Scientist: What is the target?

Colleague: It is a MazG-like NTP pyrophosphohydrolase domain protein from Actinomycetes. The site is a helical stretch mixing hydrophobic and charged side chains, with a loop at each end.

Scientist: Here is the target sequence: MEHTWATVQRLVAWLDTESRPMTPEVARLLRVLKISEEAGEVAEAIHGVMGGNPRKGAGHTWADVERELCDVILTAMVALASLTPDARKRFEEHVAYVADRSLG

And here is the starting minibinder: MTDEEAKEAKRLIKESEGGDILIVSVAEMLKGAVKRFENVAAFRAEKGSTPEIDALYYFTGDNARNFYLTLRYLKRNQ

How do they meet?

Colleague: The binder's second and third helices lie along the target from Arg20 to Arg55. All structures and binding effects here are computed, not measured.

Scientist: The first mutant has aspartate in place of Gly19, glutamate in place of Ile21, valine in place of Ile53 and aspartate in place of Tyr58. On the target, Gly19 grazes Arg20, Ile21 rests on Arg20 and Met22, and Ile53 meets Met50. Tyr58 has no steady partner.

Colleague: Predicted binding is essentially unchanged, so the start remains the working design. Glu21 forms a salt bridge with target Arg20, but binder Asn63 loses a hydrogen bond and Lys35 a contact, perhaps cancelling the gain.

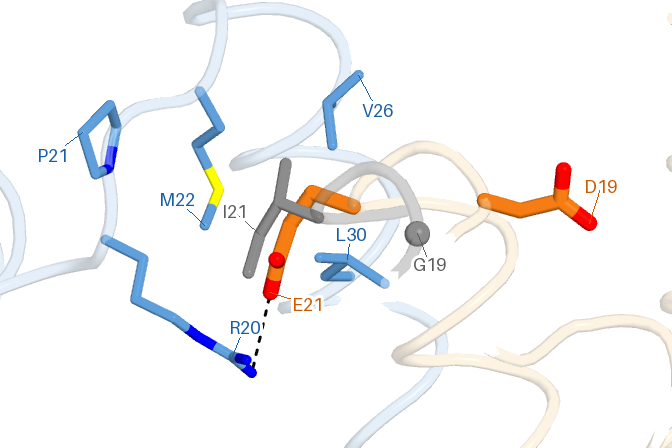
Glutamate in place of Ile21 and aspartate in place of Gly19 near target Arg20 and Met22, with old side chains gray, new ones orange and target residues blue. These views use one predicted model apiece and draw its polar contacts as dashes; some don't hold up in repeat predictions, and the text doesn't count them.

Scientist: What about aspartate in place of Leu22, arginine in place of Lys35, glutamine in place of Asn39 and aspartate in place of Glu52? Leu22 covers target Val26, Leu29 and Leu30, Lys35 meets Arg55, Asn39 brushes His47 and the adjoining loop, and Glu52 grazes Met50.

Colleague: Predicted affinity decreases. Arg35 pairs with target Glu44, but Asp22 keeps only Val26. A charge probably suits that hydrophobic patch poorly, though the replacement is not isolated.

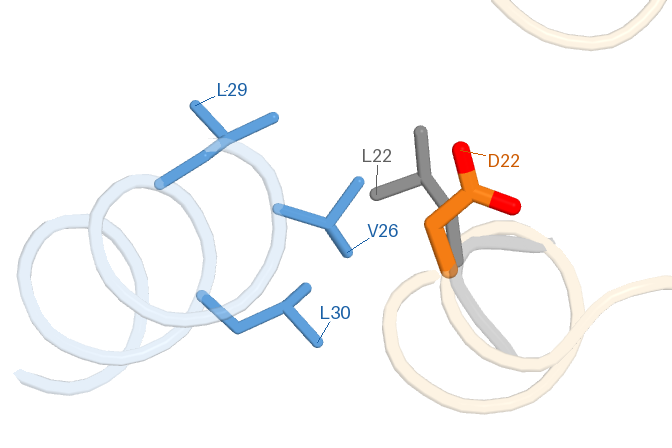
Aspartate in place of Leu22, beside target Val26, Leu29 and Leu30.

Scientist: Take aspartate in place of Ile21, tyrosine in place of Met29, glutamate in place of Arg36 and asparagine in place of Phe43. On the target, Met29 touches Leu33 and Lys34, Arg36 hydrogen-bonds to Gly40's backbone beside Glu41 and Glu44, and Phe43 covers His47 and Met50 through Gly52.

Colleague: This mutant is far less likely to bind, by the model, and has no reliable placement. Glu36 would face target glutamates, so repulsion may contribute.

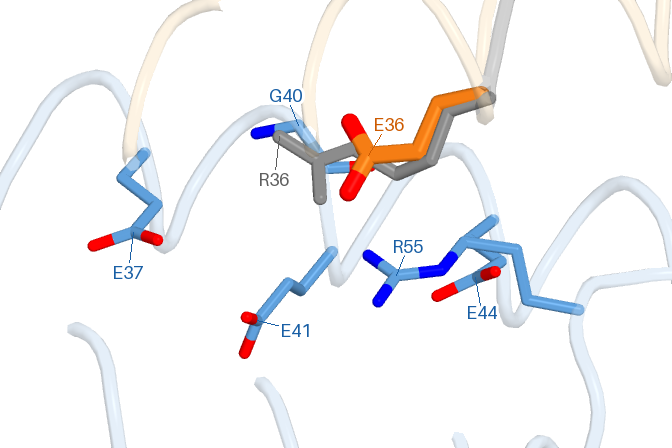
Glutamate in place of Arg36, overlaid on the earlier pose near target Glu37, Glu41 and Glu44.

Scientist: And tyrosine in place of Met29 with arginine in place of Lys35, at the contacts with target Leu33, Lys34 and Arg55?

Colleague: Predicted binding is greatly reduced. The pose is too uncertain to show why.

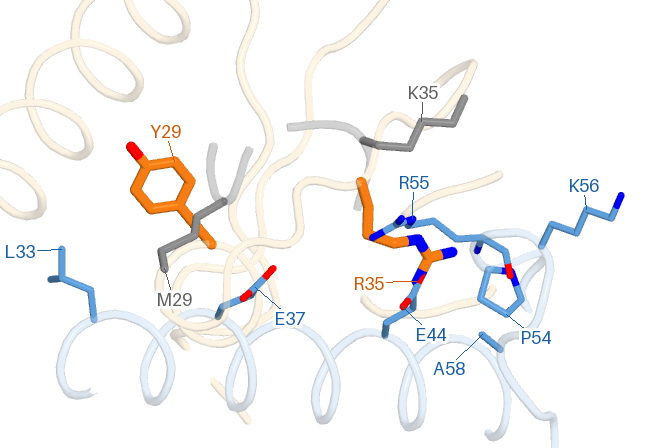
Tyrosine in place of Met29 and arginine in place of Lys35, overlaid on the earlier pose near target Leu33, Glu44 and Arg55.

Scientist: Suppose arginine in place of Lys35 comes with alanine in place of Asn39, both near target Arg55.

Colleague: They come out about level in the prediction. Arg35 bridges to target Glu44 but sits near the positive Arg55, which may offset that. Ala39 only skims target His47.

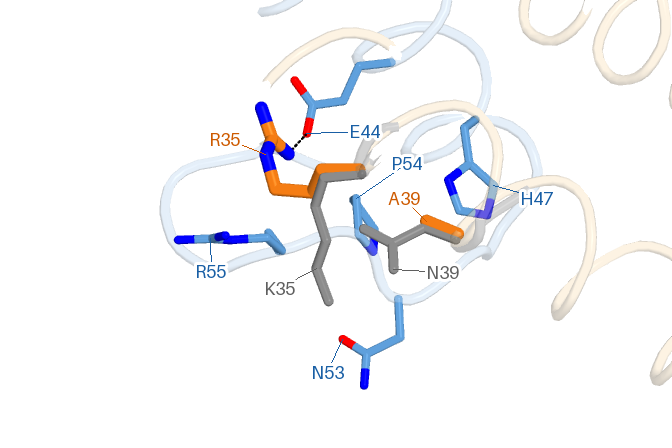
Arginine in place of Lys35 and alanine in place of Asn39, near target Glu44, His47 and Arg55.

Scientist: How about alanine in place of Ile21, by target Arg20 and Met22, and tyrosine in place of Val40, which leans on target His47?

Colleague: Predicted affinity is lower. With no dependable pose, the cause is unclear.

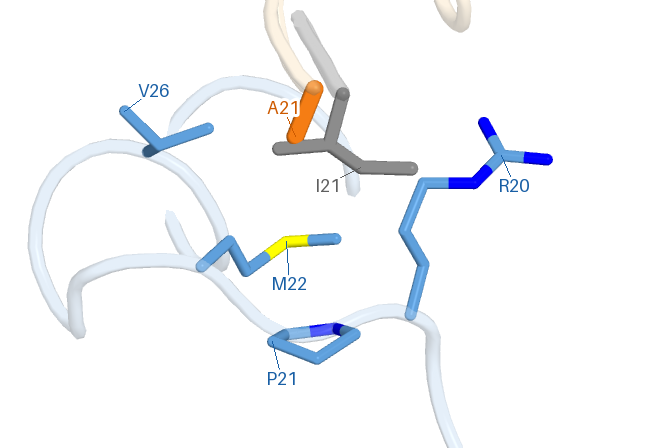
Alanine in place of Ile21, near target Arg20 and Met22.

Scientist: Consider aspartate in place of Lys35, tyrosine in place of Arg36, leucine in place of Phe59 and histidine in place of Phe67. The first two face target Arg55 and the glutamates, Phe59 covers target Ala39 and Ala43, and Phe67 covers Ser36 and Glu37.

Colleague: The mutant comes out far behind in the prediction, without a settled pose. Losing two positive charges near acidic residues could matter, as could shrinking two phenylalanines.

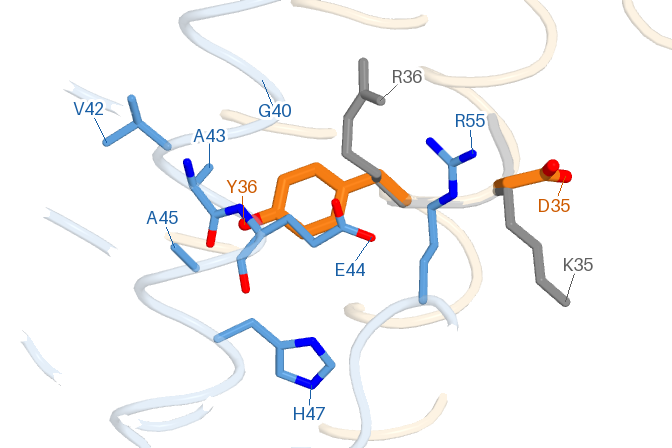
Tyrosine in place of Arg36 and aspartate in place of Lys35, overlaid on the earlier pose near target Gly40, Glu44 and Arg55.

Scientist: What does tyrosine in place of Met29 do alone, against target Leu33 and Lys34?

Colleague: Predicted affinity decreases sharply, and the placement is uncertain. A rigid ring may be harder to fit than flexible methionine in this background.

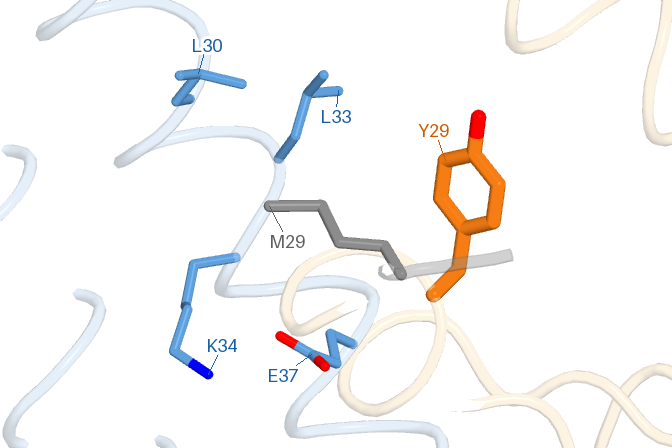
Tyrosine in place of Met29, overlaid on the earlier pose near target Leu33, Lys34 and Glu37.

Scientist: And tyrosine in place of Val40 alone, at target His47?

Colleague: Predicted binding is reduced. There are no trustworthy contacts to explain it.

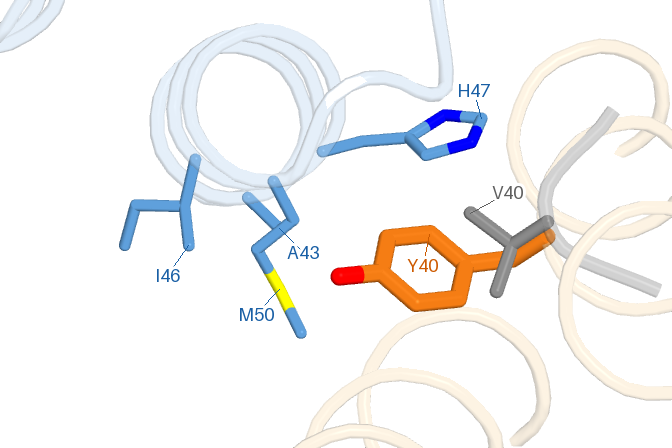
Tyrosine in place of Val40, near target His47 and Met50.

Scientist: What of isoleucine in place of Leu56, which nestles against target Ala43, Ile46 and His47?

Colleague: Predicted affinity is much lower, with no clear pose. Isoleucine is the same size but branches nearer the backbone, so shape probably matters here.

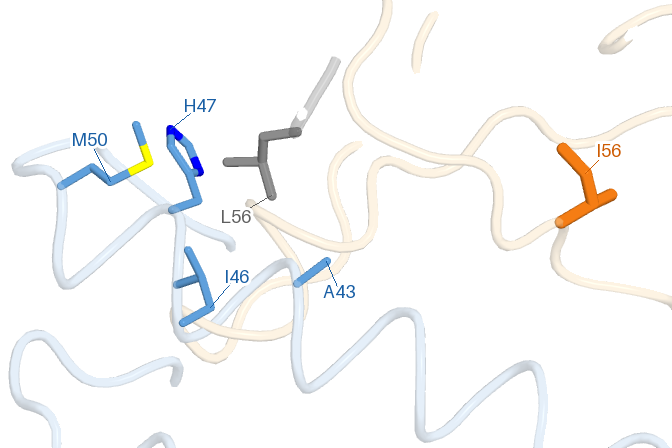
Isoleucine in place of Leu56, overlaid on the earlier pose near target Ala43, Ile46 and His47.

Scientist: Now pair tyrosine in place of Met29, at target Leu33 and Lys34, with alanine in place of Asn39, by target His47 and the loop.

Colleague: Predicted binding is improved, and this becomes the working design. Tyr29 keeps the old contacts, reaches target Glu37 and hydrogen-bonds to the backbone of target Leu30. Binder Arg36 gains a salt bridge with Glu37. Since tyrosine alone fared badly, the smaller Ala39 may let the helix settle to accommodate it.

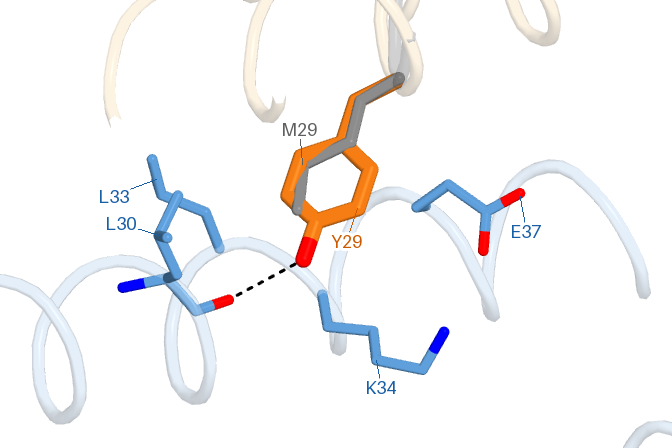
Tyrosine in place of Met29, beside target Leu30, Leu33, Lys34 and Glu37.

Scientist: On that design, take alanine in place of Ile21, aspartate in place of Glu28, arginine in place of Lys35 and tyrosine in place of Val40. Ile21 meets target Arg20 and Met22, Val40 meets His47, and the others have no steady partner here.

Colleague: This mutant is more likely to bind, by the model, and all four carry forward. Ala21 keeps both contacts, Arg35 bridges to target Glu44, and Tyr40 spans target His47 and Met50. Asp28 finds no partner. None earns sole credit, and Tyr40's earlier showing suggests that background matters.

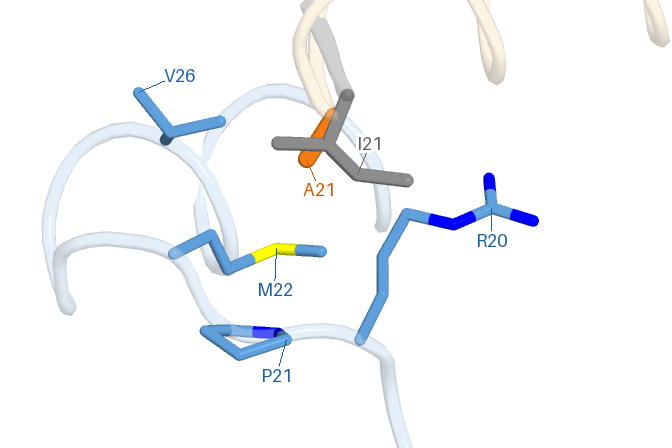
Alanine in place of Ile21, beside target Arg20 and Met22.

Scientist: What about alanine in place of Lys7, in the first helix, with no steady target contact?

Colleague: Predicted affinity increases, so Ala7 joins the working design. It has no steady partner either, so contacts do not explain this. Alanine may stabilize the helix.

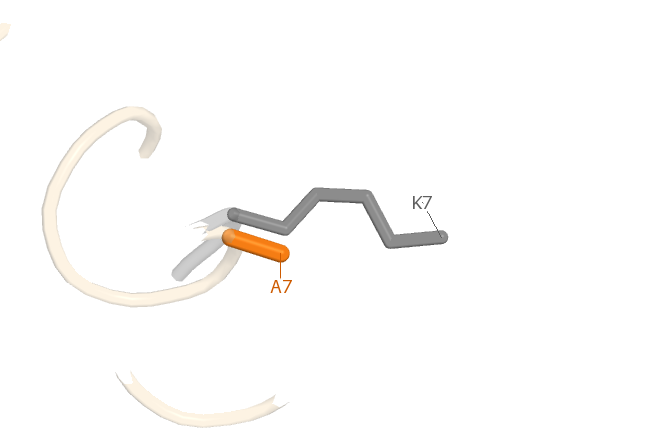
Alanine in place of Lys7, with no target residue close enough to draw.

Scientist: Then aspartate in place of Ser25, which touches target Leu30, and alanine in place of the binder's own Leu30, which has no steady target contact?

Colleague: Predicted binding is strongly reduced, although Asp25 forms a salt bridge with target Arg20. Its charge beside a target leucine may be costly, or Ala30 may weaken the binder's fold.

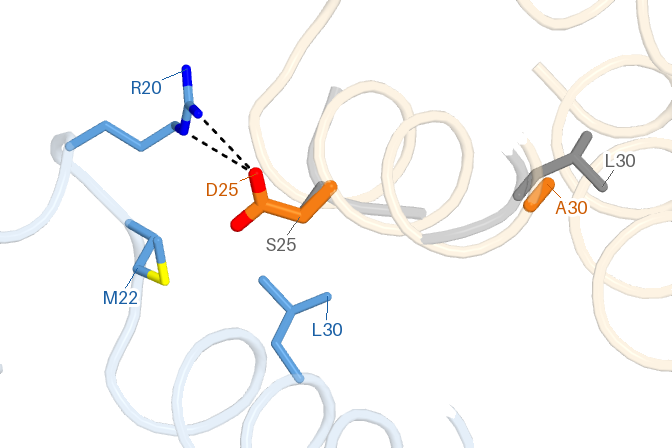
Aspartate in place of Ser25 and alanine in place of binder Leu30, with target Arg20, Met22 and Leu30.

Scientist: And isoleucine in place of Thr70, a third-helix residue without a steady partner?

Colleague: It comes out far behind in the prediction. Ile70 just reaches target Leu33, while binder Asn63 loses a hydrogen bond to Ser36, Leu56 leaves Met50 and Ala39 leaves Pro54. The added bulk may shift the binder.

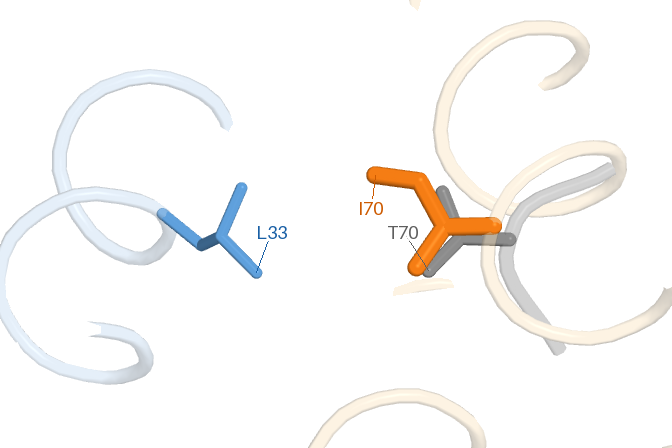
Isoleucine in place of Thr70, near target Leu33.

Scientist: Consider methionine in place of Tyr29 and glutamine in place of Asn63. Tyr29 spans target Leu30 to Glu37, and Asn63 hydrogen-bonds to the backbone and side chain of target Ser36.

Colleague: Predicted affinity is much lower. Met29 lacks tyrosine's hydrogen bond, Gln63 keeps only the backbone one, and binder Arg36 loses its bridge to target Glu37. These losses probably outweigh Tyr40's new bonds to the target backbone.

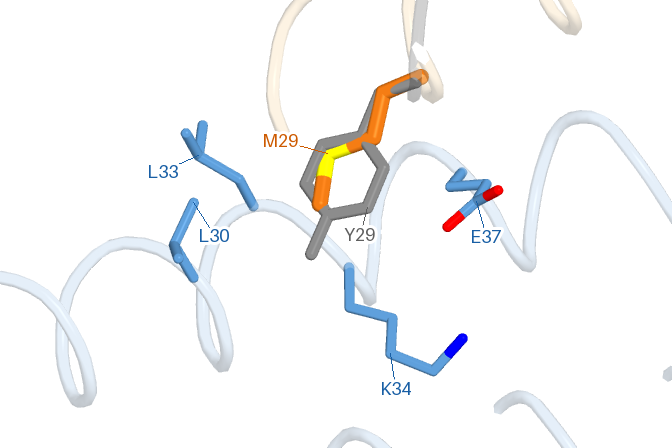
Methionine in place of Tyr29, beside target Leu30, Leu33, Lys34 and Glu37.

Scientist: What about asparagine in place of Tyr29, leucine in place of Glu52, isoleucine in place of Leu56 and tryptophan in place of Phe67? On the target, Tyr29 and Phe67 share Glu37, Glu52 grazes Met50, and Leu56 meets Ala43, Ile46 and Met50.

Colleague: The mutant is far less likely to bind, by the model, and its pose is unresolved. Ile56 is a suspect, having fared badly alone.

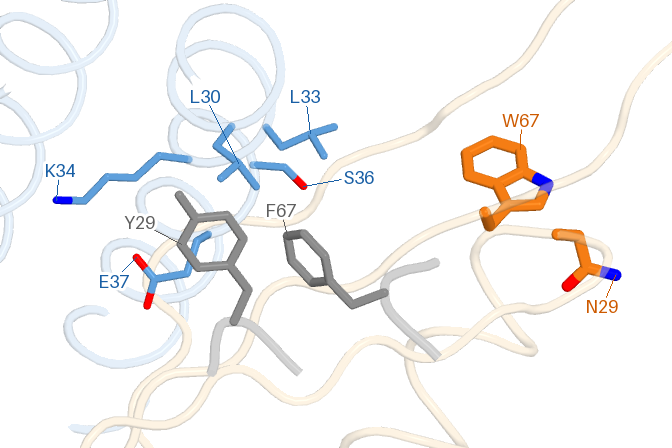
Asparagine in place of Tyr29 and tryptophan in place of Phe67, overlaid on the earlier pose near target Leu33, Ser36 and Glu37.

Scientist: And tryptophan in place of Tyr40, asparagine in place of Phe43, valine in place of Thr60 and histidine in place of Asn63? Both rings cover target His47 and Met50, Thr60 skims Ala43, and Asn63 holds Ser36.

Colleague: Predicted affinity decreases steeply, with no credible placement. Disturbing both the aromatic cover and the hydrogen bonds may be too much, though their shares cannot be separated.

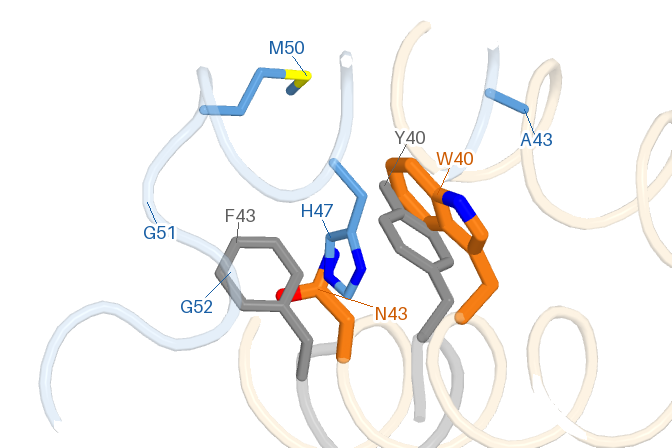
Asparagine in place of Phe43 and tryptophan in place of Tyr40, near target His47 and Met50.

Scientist: Which design is best overall?

Colleague: The one carrying Ala7, Ala21, Asp28, Tyr29, Arg35, Ala39 and Tyr40. It comes out far ahead of the start in the prediction, with a confidently modelled interface.

Its sequence is: MTDEEAAEAKRLIKESEGGDALIVSVADYLKGAVRRFEAYAAFRAEKGSTPEIDALYYFTGDNARNFYLTLRYLKRNQ

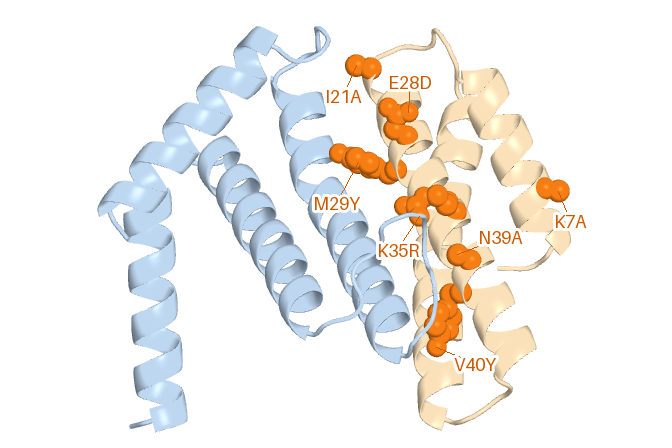
The whole final complex, with the target pale blue, the binder pale orange and side chains that differ from the start as orange spheres.

Scientist: So what does this target want from a binder?

Colleague: The predictions favor hydrophobic cover along its helix: binder Leu22 on target Val26 and Leu30, Leu56 on Ala43, Ile46 and Met50, and phenylalanines at binder positions 43, 59 and 67. They favor binder Arg35 and Arg36 facing target Glu44 and Glu37, and Asn63 holding target Ser36. Tyrosines at binder positions 29 and 40 help only in combinations that include the small Ala39.

They argue against isoleucine at binder positions 56 and 70 and, less certainly, against acidic residues beside the target's leucines or glutamates. An extra salt bridge is no guarantee of higher predicted affinity.